# Editing a nanobody against a bacterial macro domain-containing protein

The target is a bacterial macro domain-containing protein: MKAKIRVRKSSLIDFTDVSAWVCFMPEDLKIEGDLNSAIIQSAGSELDEYIVDTFYKPKPGDVFHAPSFGAPVDHLFFAIIPEWEGGFNEEMQELSRCYRNCLELAKEKNVSDIAFPALGADKLKFPQNRAVRIALYAIIEEASAPLETVYIMCKDDKSYKSYIDKLTMLKEHRH

The starting nanobody, numbered sequentially along its chain: EVQLVESGGGLVQAGGSLRLSCVASGITISNDELAWYRQPPGNERDWVATIDKGSTFYADSVKGRFTVSRDNAKNTLYLQMNSLEPEDTATYYCWDFDRAIWGQGTLVTVSS

Predicted starting complex, target first:
Amino acid sequence: MKAKIRVRKSSLIDFTDVSAWVCFMPEDLKIEGDLNSAIIQSAGSELDEYIVDTFYKPKPGDVFHAPSFGAPVDHLFFAIIPEWEGGFNEEMQELSRCYRNCLELAKEKNVSDIAFPALGADKLKFPQNRAVRIALYAIIEEASAPLETVYIMCKDDKSYKSYIDKLTMLKEHRH
Amino acid sequence: EVQLVESGGGLVQAGGSLRLSCVASGITISNDELAWYRQPPGNERDWVATIDKGSTFYADSVKGRFTVSRDNAKNTLYLQMNSLEPEDTATYYCWDFDRAIWGQGTLVTVSS
């Protein structure tokens, strides 16, 4: 049974009516950006130690699970994303693996609902239309029981419209 | 059989108001994510508004003029359109994201 897909306009950290949050991180695990900093701060210092102890040799496409610690959800998933270098280094395939591996791991953990932040072109230099397509294609194909709902959290109107329009287009072609 | 049926379209003068309805049959839409789209003559279908539980979202071109709502008792999605302008002329469609179903459309023509 396929999961429901919900596109929302809200910051990820303000959306606590969900079992899991996804945090996109670079390969070097450097915590940069307001969203990632807020996630780490919400979970507290125990998460920092957990990352050092368990996130072994991260590569683009890898996904790591962590307990939420102080964060107001049950699970945290950290997906290691590539930096866009023109599309010749399998960046699209690596990003697709981030979504697919995250959804598979969430299903293994018996997670019922999970929220992804909307990844746009201005972060890690991915073209926005490609990032949107990769996310939705992977989610539509992989999101199934025990997952019931997958959320995509957009911070602004432009991102929201990009995701909602692409979702409609992909779903009307996939009967 | 599952259907979405729009009604309430017609000819209206600029500055006027119109209320569109989308009645669902064969399904209950109270927990579904629903949207209105519109297709102007000779153009592509364009997103207008979305309702998901208690949350509503609007395209910039209609904010403040259009209101999407749902009546669960009547299994009906509504679009209240105020301060209509000629550029609002389009066929309006309801869309259910969860079931991937379009309605047949209702034509709105706004004359100056």

All structures and changes in binding described here are computed, not measured.

## CDR1 and CDR2 along the target's basic strand

With D52E and F57W, the binder is predicted to perform like the starting design, which remains the baseline. Binder Glu52 keeps the aspartate's salt bridges to target Arg6 and Arg8 and adds packing on Arg6, while binder Glu33 loses its own bridge to that arginine. Trp57 covers the same target residues as the phenylalanine: Arg8, Lys9 and Tyr160. Both edits add size without much changing the chemistry.

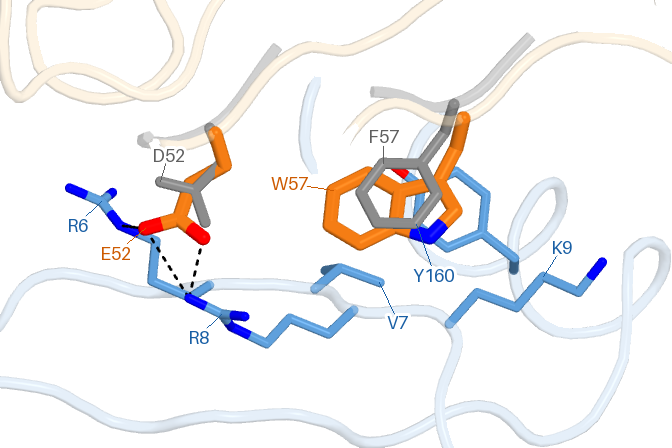
F57W and D52E near target Arg6, Arg8, Lys9 and Tyr160, with old side chains gray, new ones orange and target residues blue. Here and below, any dashes link polar atoms that lie close in one sampled model; the discussion ignores those that don't recur across predictions.

Under N31Q and F57N, the modelled interaction is strongly favoured, and this variant becomes the baseline. Binder Gln31 makes the same backbone hydrogen bond to target Arg6 as the asparagine did. Asn57 gives up the ring's packing on target Arg8 and Lys9, but stays against Tyr160 and now hydrogen-bonds to it. An amide suits a tyrosine hydroxyl, so this bond is a plausible contributor, although the two edits cannot be separated.

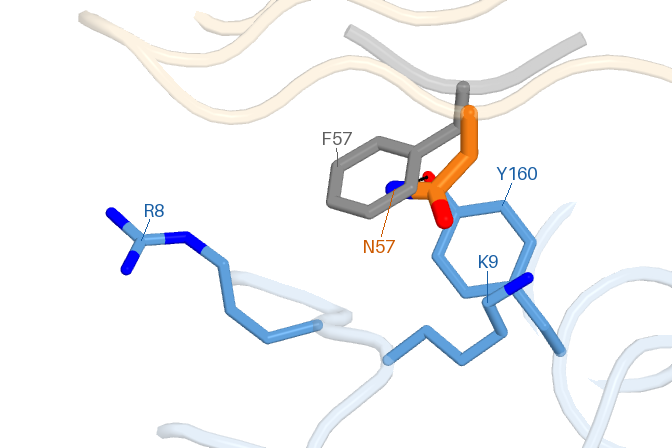
F57N beside target Arg8, Lys9 and Tyr160.

Q31N with N57D greatly weakens predicted affinity, and neither is kept. Binder Asn31 now only grazes target Lys4 and Arg6, without the backbone bond. Asp57 trades the hydrogen bond to target Tyr160 for one to the Lys9 backbone, and packs on Arg8, Lys9 and Tyr160. Nearby charges also change partners: binder Asp60 gains a salt bridge to target Lys9, and binder Lys63 loses one to target Asp157. The new contacts apparently fail to repay the lost ones.

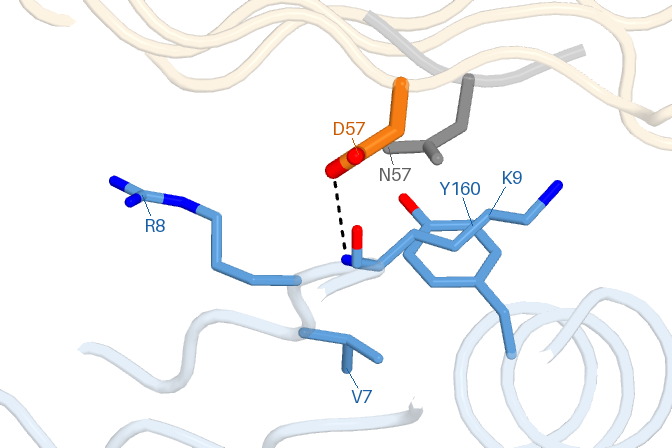
N57D with target Val7, Arg8, Lys9 and Tyr160.

## The helix face and the neighbouring strand

Carrying D52L and W95L, the binder is predicted to fall far below the baseline. No reliable pose emerges, so we can reason only from what is removed. Binder Asp52 pairs with target Arg6 and Arg8, while Trp95 hydrogen-bonds to target Thr168 and lies across Thr168, Lys171 and Glu172 on the helix. Leucine supplies neither the charge of the first nor the broad ring and donor of the second.

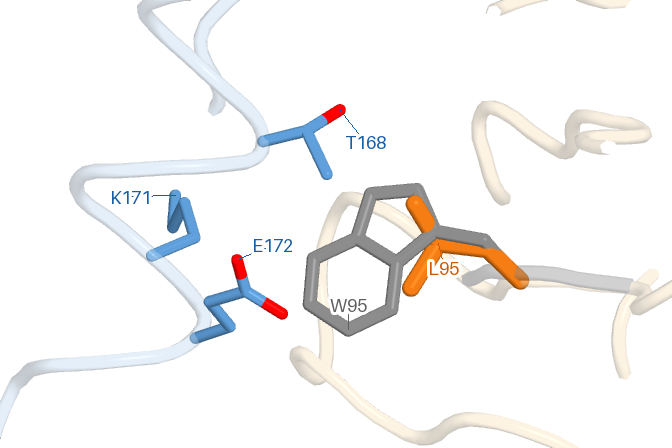
W95L near target Thr168, Lys171 and Glu172, with the variant laid onto the baseline's pose.

With E33Q and W95Q, binding is expected to be strongly disfavoured. Binder Gln33 rests on target Arg6 just as the glutamate did, but Gln95 hardly reaches target Thr168. The loss extends to the binder's framework, where Tyr37 lets go of target Thr168 and Trp47 comes off target Ile164. This suggests that the tryptophan at 95 helps seat its aromatic neighbours on the helix.

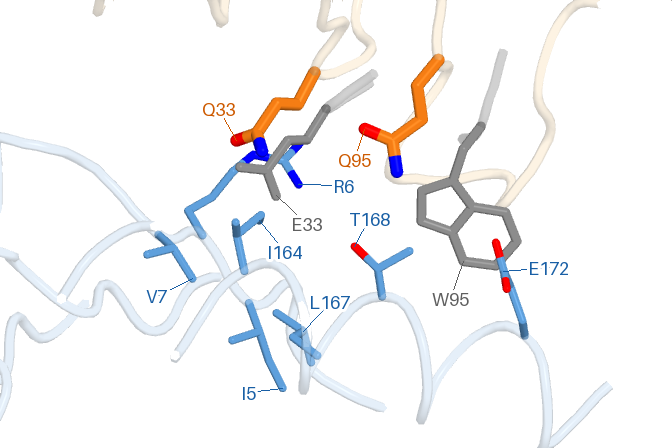
E33Q and W95Q with target residues including Arg6, Ile164, Thr168 and Glu172.

The pair T50L and W95I sharply lowers computed affinity, and the binder cannot be placed with confidence. In the baseline, binder Thr50 just brushes target Tyr160 and Ile164, and a leucine may crowd that spot. Isoleucine at 95 is hydrophobic, but it cannot span the helix surface or hydrogen-bond to target Thr168 as the indole does. Either edit could be responsible.

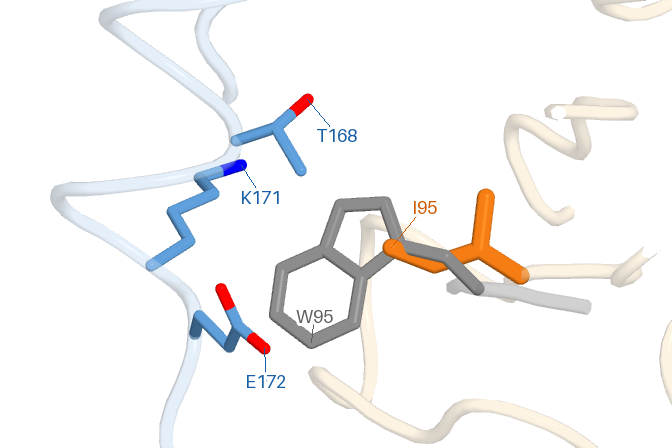
W95I beside target Thr168, Lys171 and Glu172.

## CDR2 and CDR3 around the site

The N57I and D98Y variant is predicted to underperform the baseline by a wide margin. Binder Ile57 packs on target Lys9 and Tyr160 but has no polar group for the tyrosine hydroxyl. Tyr98 leans on target Lys4, where Asp98 formed a salt bridge with Arg6. Binder Glu33, Ser55 and Phe97 also lose some packing. Exchanging polar bonds for plain contact seems costly here, even though binder Thr50 picks up a hydrogen bond to Tyr160.

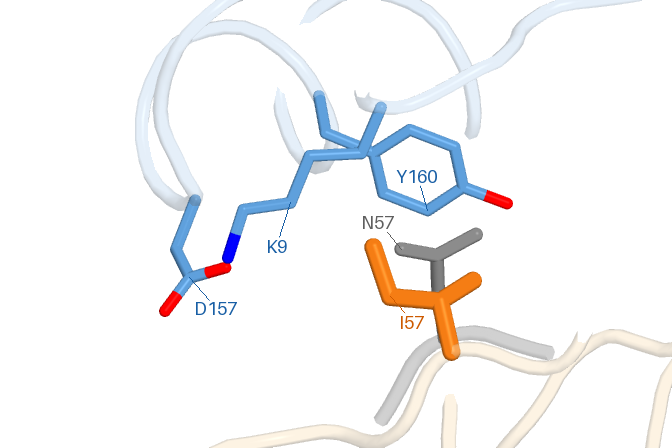
N57I with target Lys9, Asp157 and Tyr160.

Under T50F and S55D, the computed interaction is heavily disfavoured, with no trustworthy pose to inspect. Phenylalanine puts a large ring where binder Thr50 sits at the margin of target Tyr160 and Ile164. Binder Ser55 rests on target Arg8, so an aspartate looks reasonable by charge alone. Crowding at 50 would fit both this result and the leucine variant, but that remains an inference.

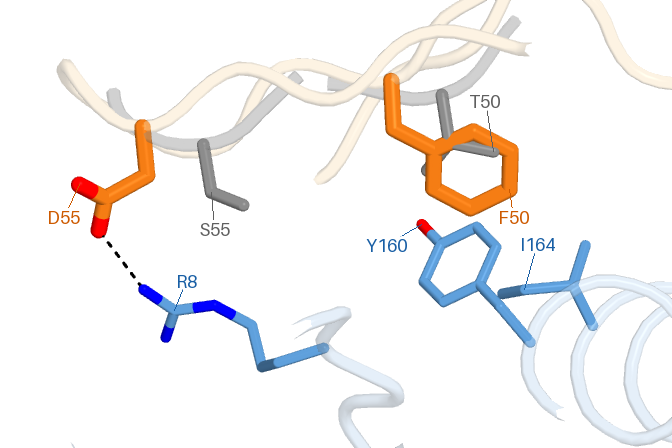
T50F and S55D near target Arg8, Tyr160 and Ile164.

Combining W95L with F97K cuts predicted affinity severely and again leaves the pose uncertain. In the baseline, binder Phe97 covers target Ile164, Leu167 and Thr168, a largely hydrophobic patch next to the surface under Trp95. The variant removes both rings and offers that patch a charged amine, which is expensive to bury. The baseline still carries only N31Q and F57N.

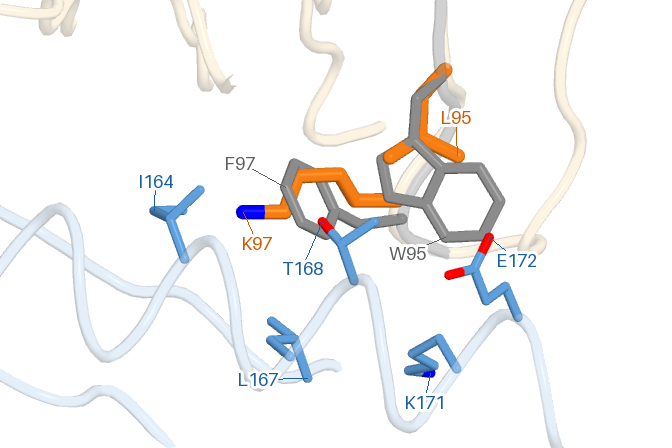
F97K and W95L by target Ile164, Leu167, Thr168, Lys171 and Glu172, with the variant laid onto the baseline's pose.

With E33D and D98R, the modelled binder does far worse than the baseline, and it docks differently. Binder Glu33 and Asp98 both faced target Arg6. Now Asp33 pairs with target Arg133 and Lys166, Arg98 pairs with target Glu141, and both lie against target Tyr137. Reversing the charge at 98 would set one arginine against another in the original pose, which may explain the move.

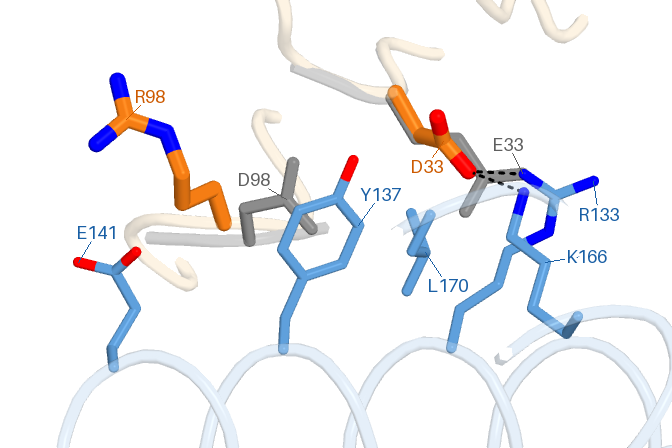
E33D and D98R near target Arg133, Tyr137, Glu141 and Lys166, with the baseline binder laid onto the variant's pose.

Under N57F and F97Y, binding is predicted to be much less favourable. Binder Phe57 regains its packing on target Arg8 and Lys9 but forfeits the hydrogen bond to Tyr160, and binder Ser55 comes off Arg8. Tyr97 keeps the ring's helix contacts and adds hydrogen bonds to target Thr168 and, through its backbone, Lys171. Losing Asn57 fits the earlier results, though a cost for burying the new hydroxyl cannot be excluded.

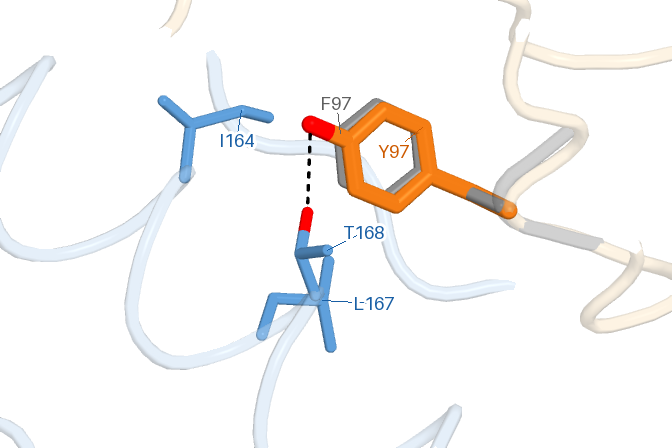
F97Y against target Ile164, Leu167 and Thr168.

## The acids facing target Arg6 and Arg8

The binder with E33D and D52G is predicted to outperform the baseline, and both edits are carried forward. Binder Gly52 loses the aspartate's salt bridges and scarcely meets target Arg8. Asp33 takes over, bridging to both Arg6 and Arg8, where Glu33 only packed on Arg6. Binder Phe97 slips off target Thr168. One well-placed carboxylate may serve these arginines better than two neighbouring acids. E33D is evidently compatible with this site, which points toward D98R as the cause of the earlier change of pose.

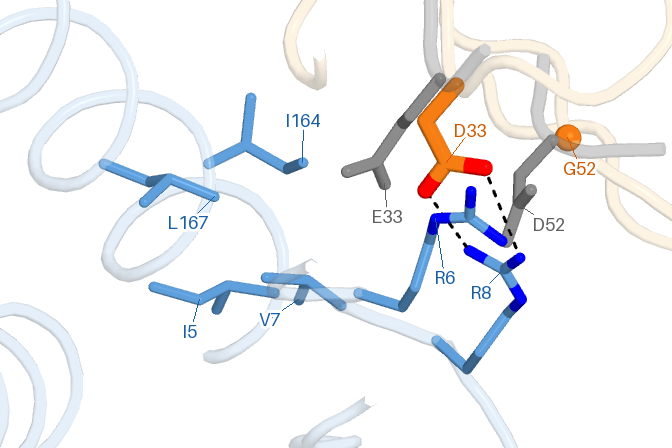
E33D and D52G with target residues including Arg6, Arg8, Ile164 and Leu167.

With D33E and R99E, the predicted interaction is essentially unaffected, so the baseline stands. Binder Glu33 holds the same salt bridges to target Arg6 and Arg8. Binder Arg99 only skimmed target His175, and Glu99 makes no lasting contact. Either acid seems to work at 33 once residue 52 is glycine, hinting that the previous gain owes more to removing Asp52 than to shortening Glu33.

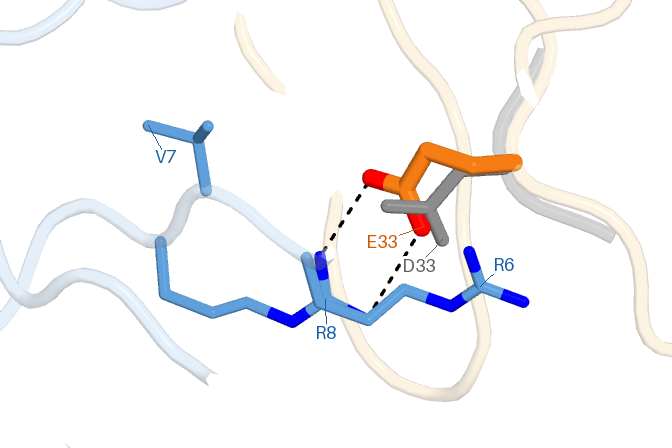
D33E beside target Arg6, Val7 and Arg8.

## The rim and the surroundings of target Tyr160

D32E with N57R greatly reduces expected affinity and yields no dependable pose. Binder Asp32 has only a glancing contact with target Arg6, though it could matter to the shape of CDR1. Arginine at 57 replaces the compact amide on target Tyr160 and would bring positive charge close to target Arg8 and Lys9. Repulsion is a reasonable guess, but there are no new contacts to check it against.

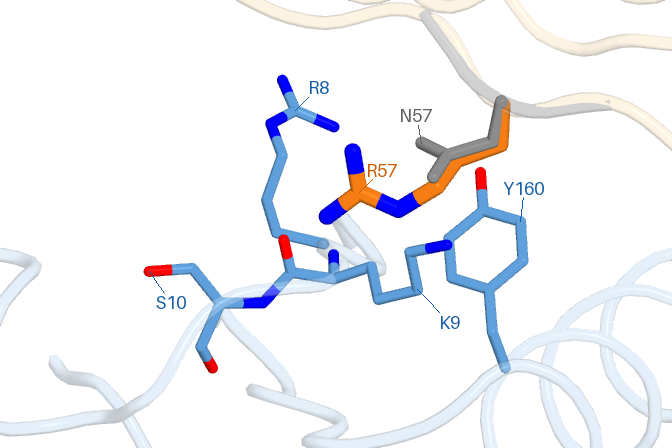
N57R near target Arg8, Lys9, Ser10 and Tyr160, with the variant laid onto the baseline's pose.

Given K53R and I101K, the binder is computed to perform like the baseline, and neither edit is retained. Binder Arg53 grazes target Arg8, as the lysine did, and also Asp17. Ile101 was only just in reach of target His175, and Lys101 finds no steady partner. Binder Asp98 loses its packing on target Lys4 without evident cost. Both edited positions appear peripheral.

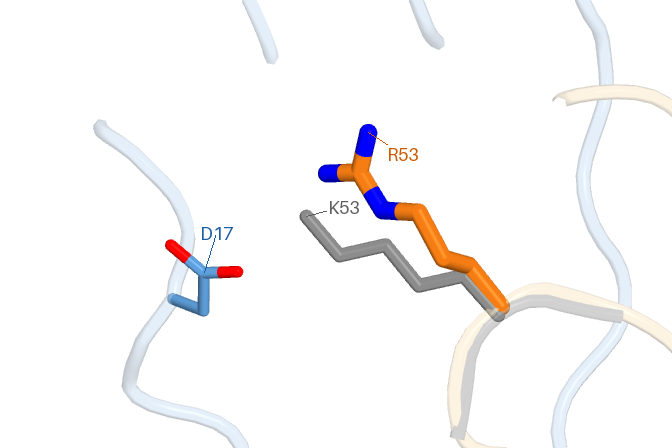
K53R near target Asp17.

N57E with A100V leaves predicted affinity about where it is, and the baseline is unchanged. Binder Glu57 loses the hydrogen bond to target Tyr160 but still packs there, and gains a salt bridge to target Lys9 while approaching the like charge of target Asp157. Val100 keeps the alanine's packing on target Lys171 and His175 but loses the backbone bond to His175. The gains and losses plausibly cancel.

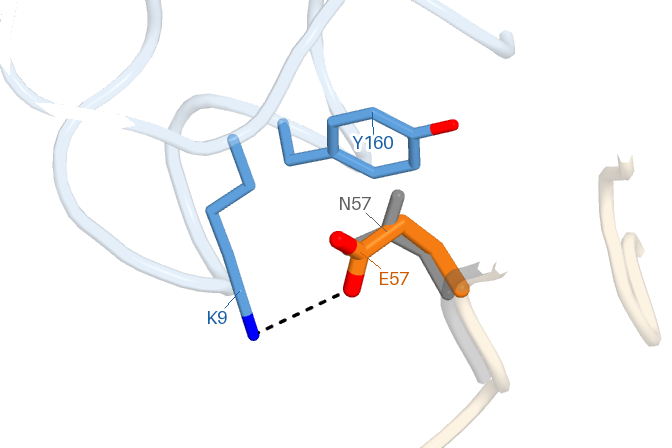
N57E beside target Lys9 and Tyr160.

## What the target wants from a binder

The best design carries N31Q, E33D, D52G and F57N. It is predicted to bind far better than the start, and its interface is modelled with confidence.

Its sequence is: EVQLVESGGGLVQAGGSLRLSCVASGITISQDDLAWYRQPPGNERDWVATIGKGSTNYADSVKGRFTVSRDNAKNTLYLQMNSLEPEDTATYYCWDFDRAIWGQGTLVTVSS

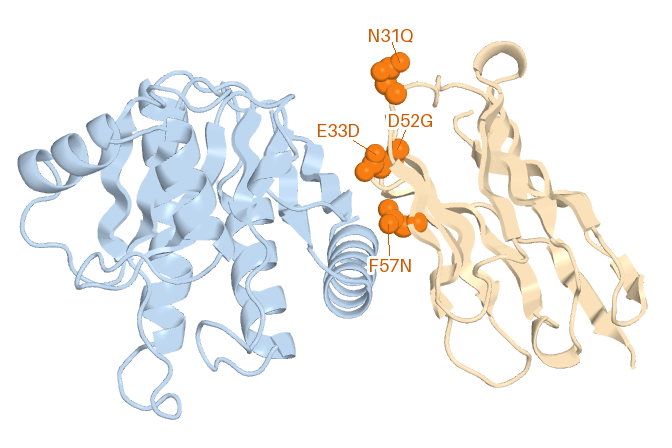
The whole final complex, with the target pale blue, the binder pale orange and side chains that differ from the start as orange spheres.

On the target's helix, the predictions favour aromatic cover: binder Trp95 over Thr168, Lys171 and Glu172, and binder Phe97 on Ile164 and Leu167. Framework Tyr37, Trp47 and Trp102 extend that surface, though they are never edited. Every variant replacing Trp95 or Phe97 fares far worse, always alongside a second edit.

On the basic strand, they favour well-placed acids. An aspartate or glutamate at binder position 33, with glycine at 52, engages target Arg6 and Arg8. Binder Asp98 also pairs with Arg6, and Gln31 holds it through the backbone.

At binder position 57, they favour asparagine bonded to target Tyr160, with glutamate reaching target Lys9 as a comparable option. Polarity alone is no guarantee, since the aspartate variant, which also reverts Gln31, falls well behind.

As far as paired edits can show, the predictions argue against hydrophobic or basic side chains at binder position 57, added bulk at 50, loss of the acid at 98, and smaller or charged replacements for the rings on the helix. The edits tried at binder positions 53, 99, 100 and 101 appear to matter little.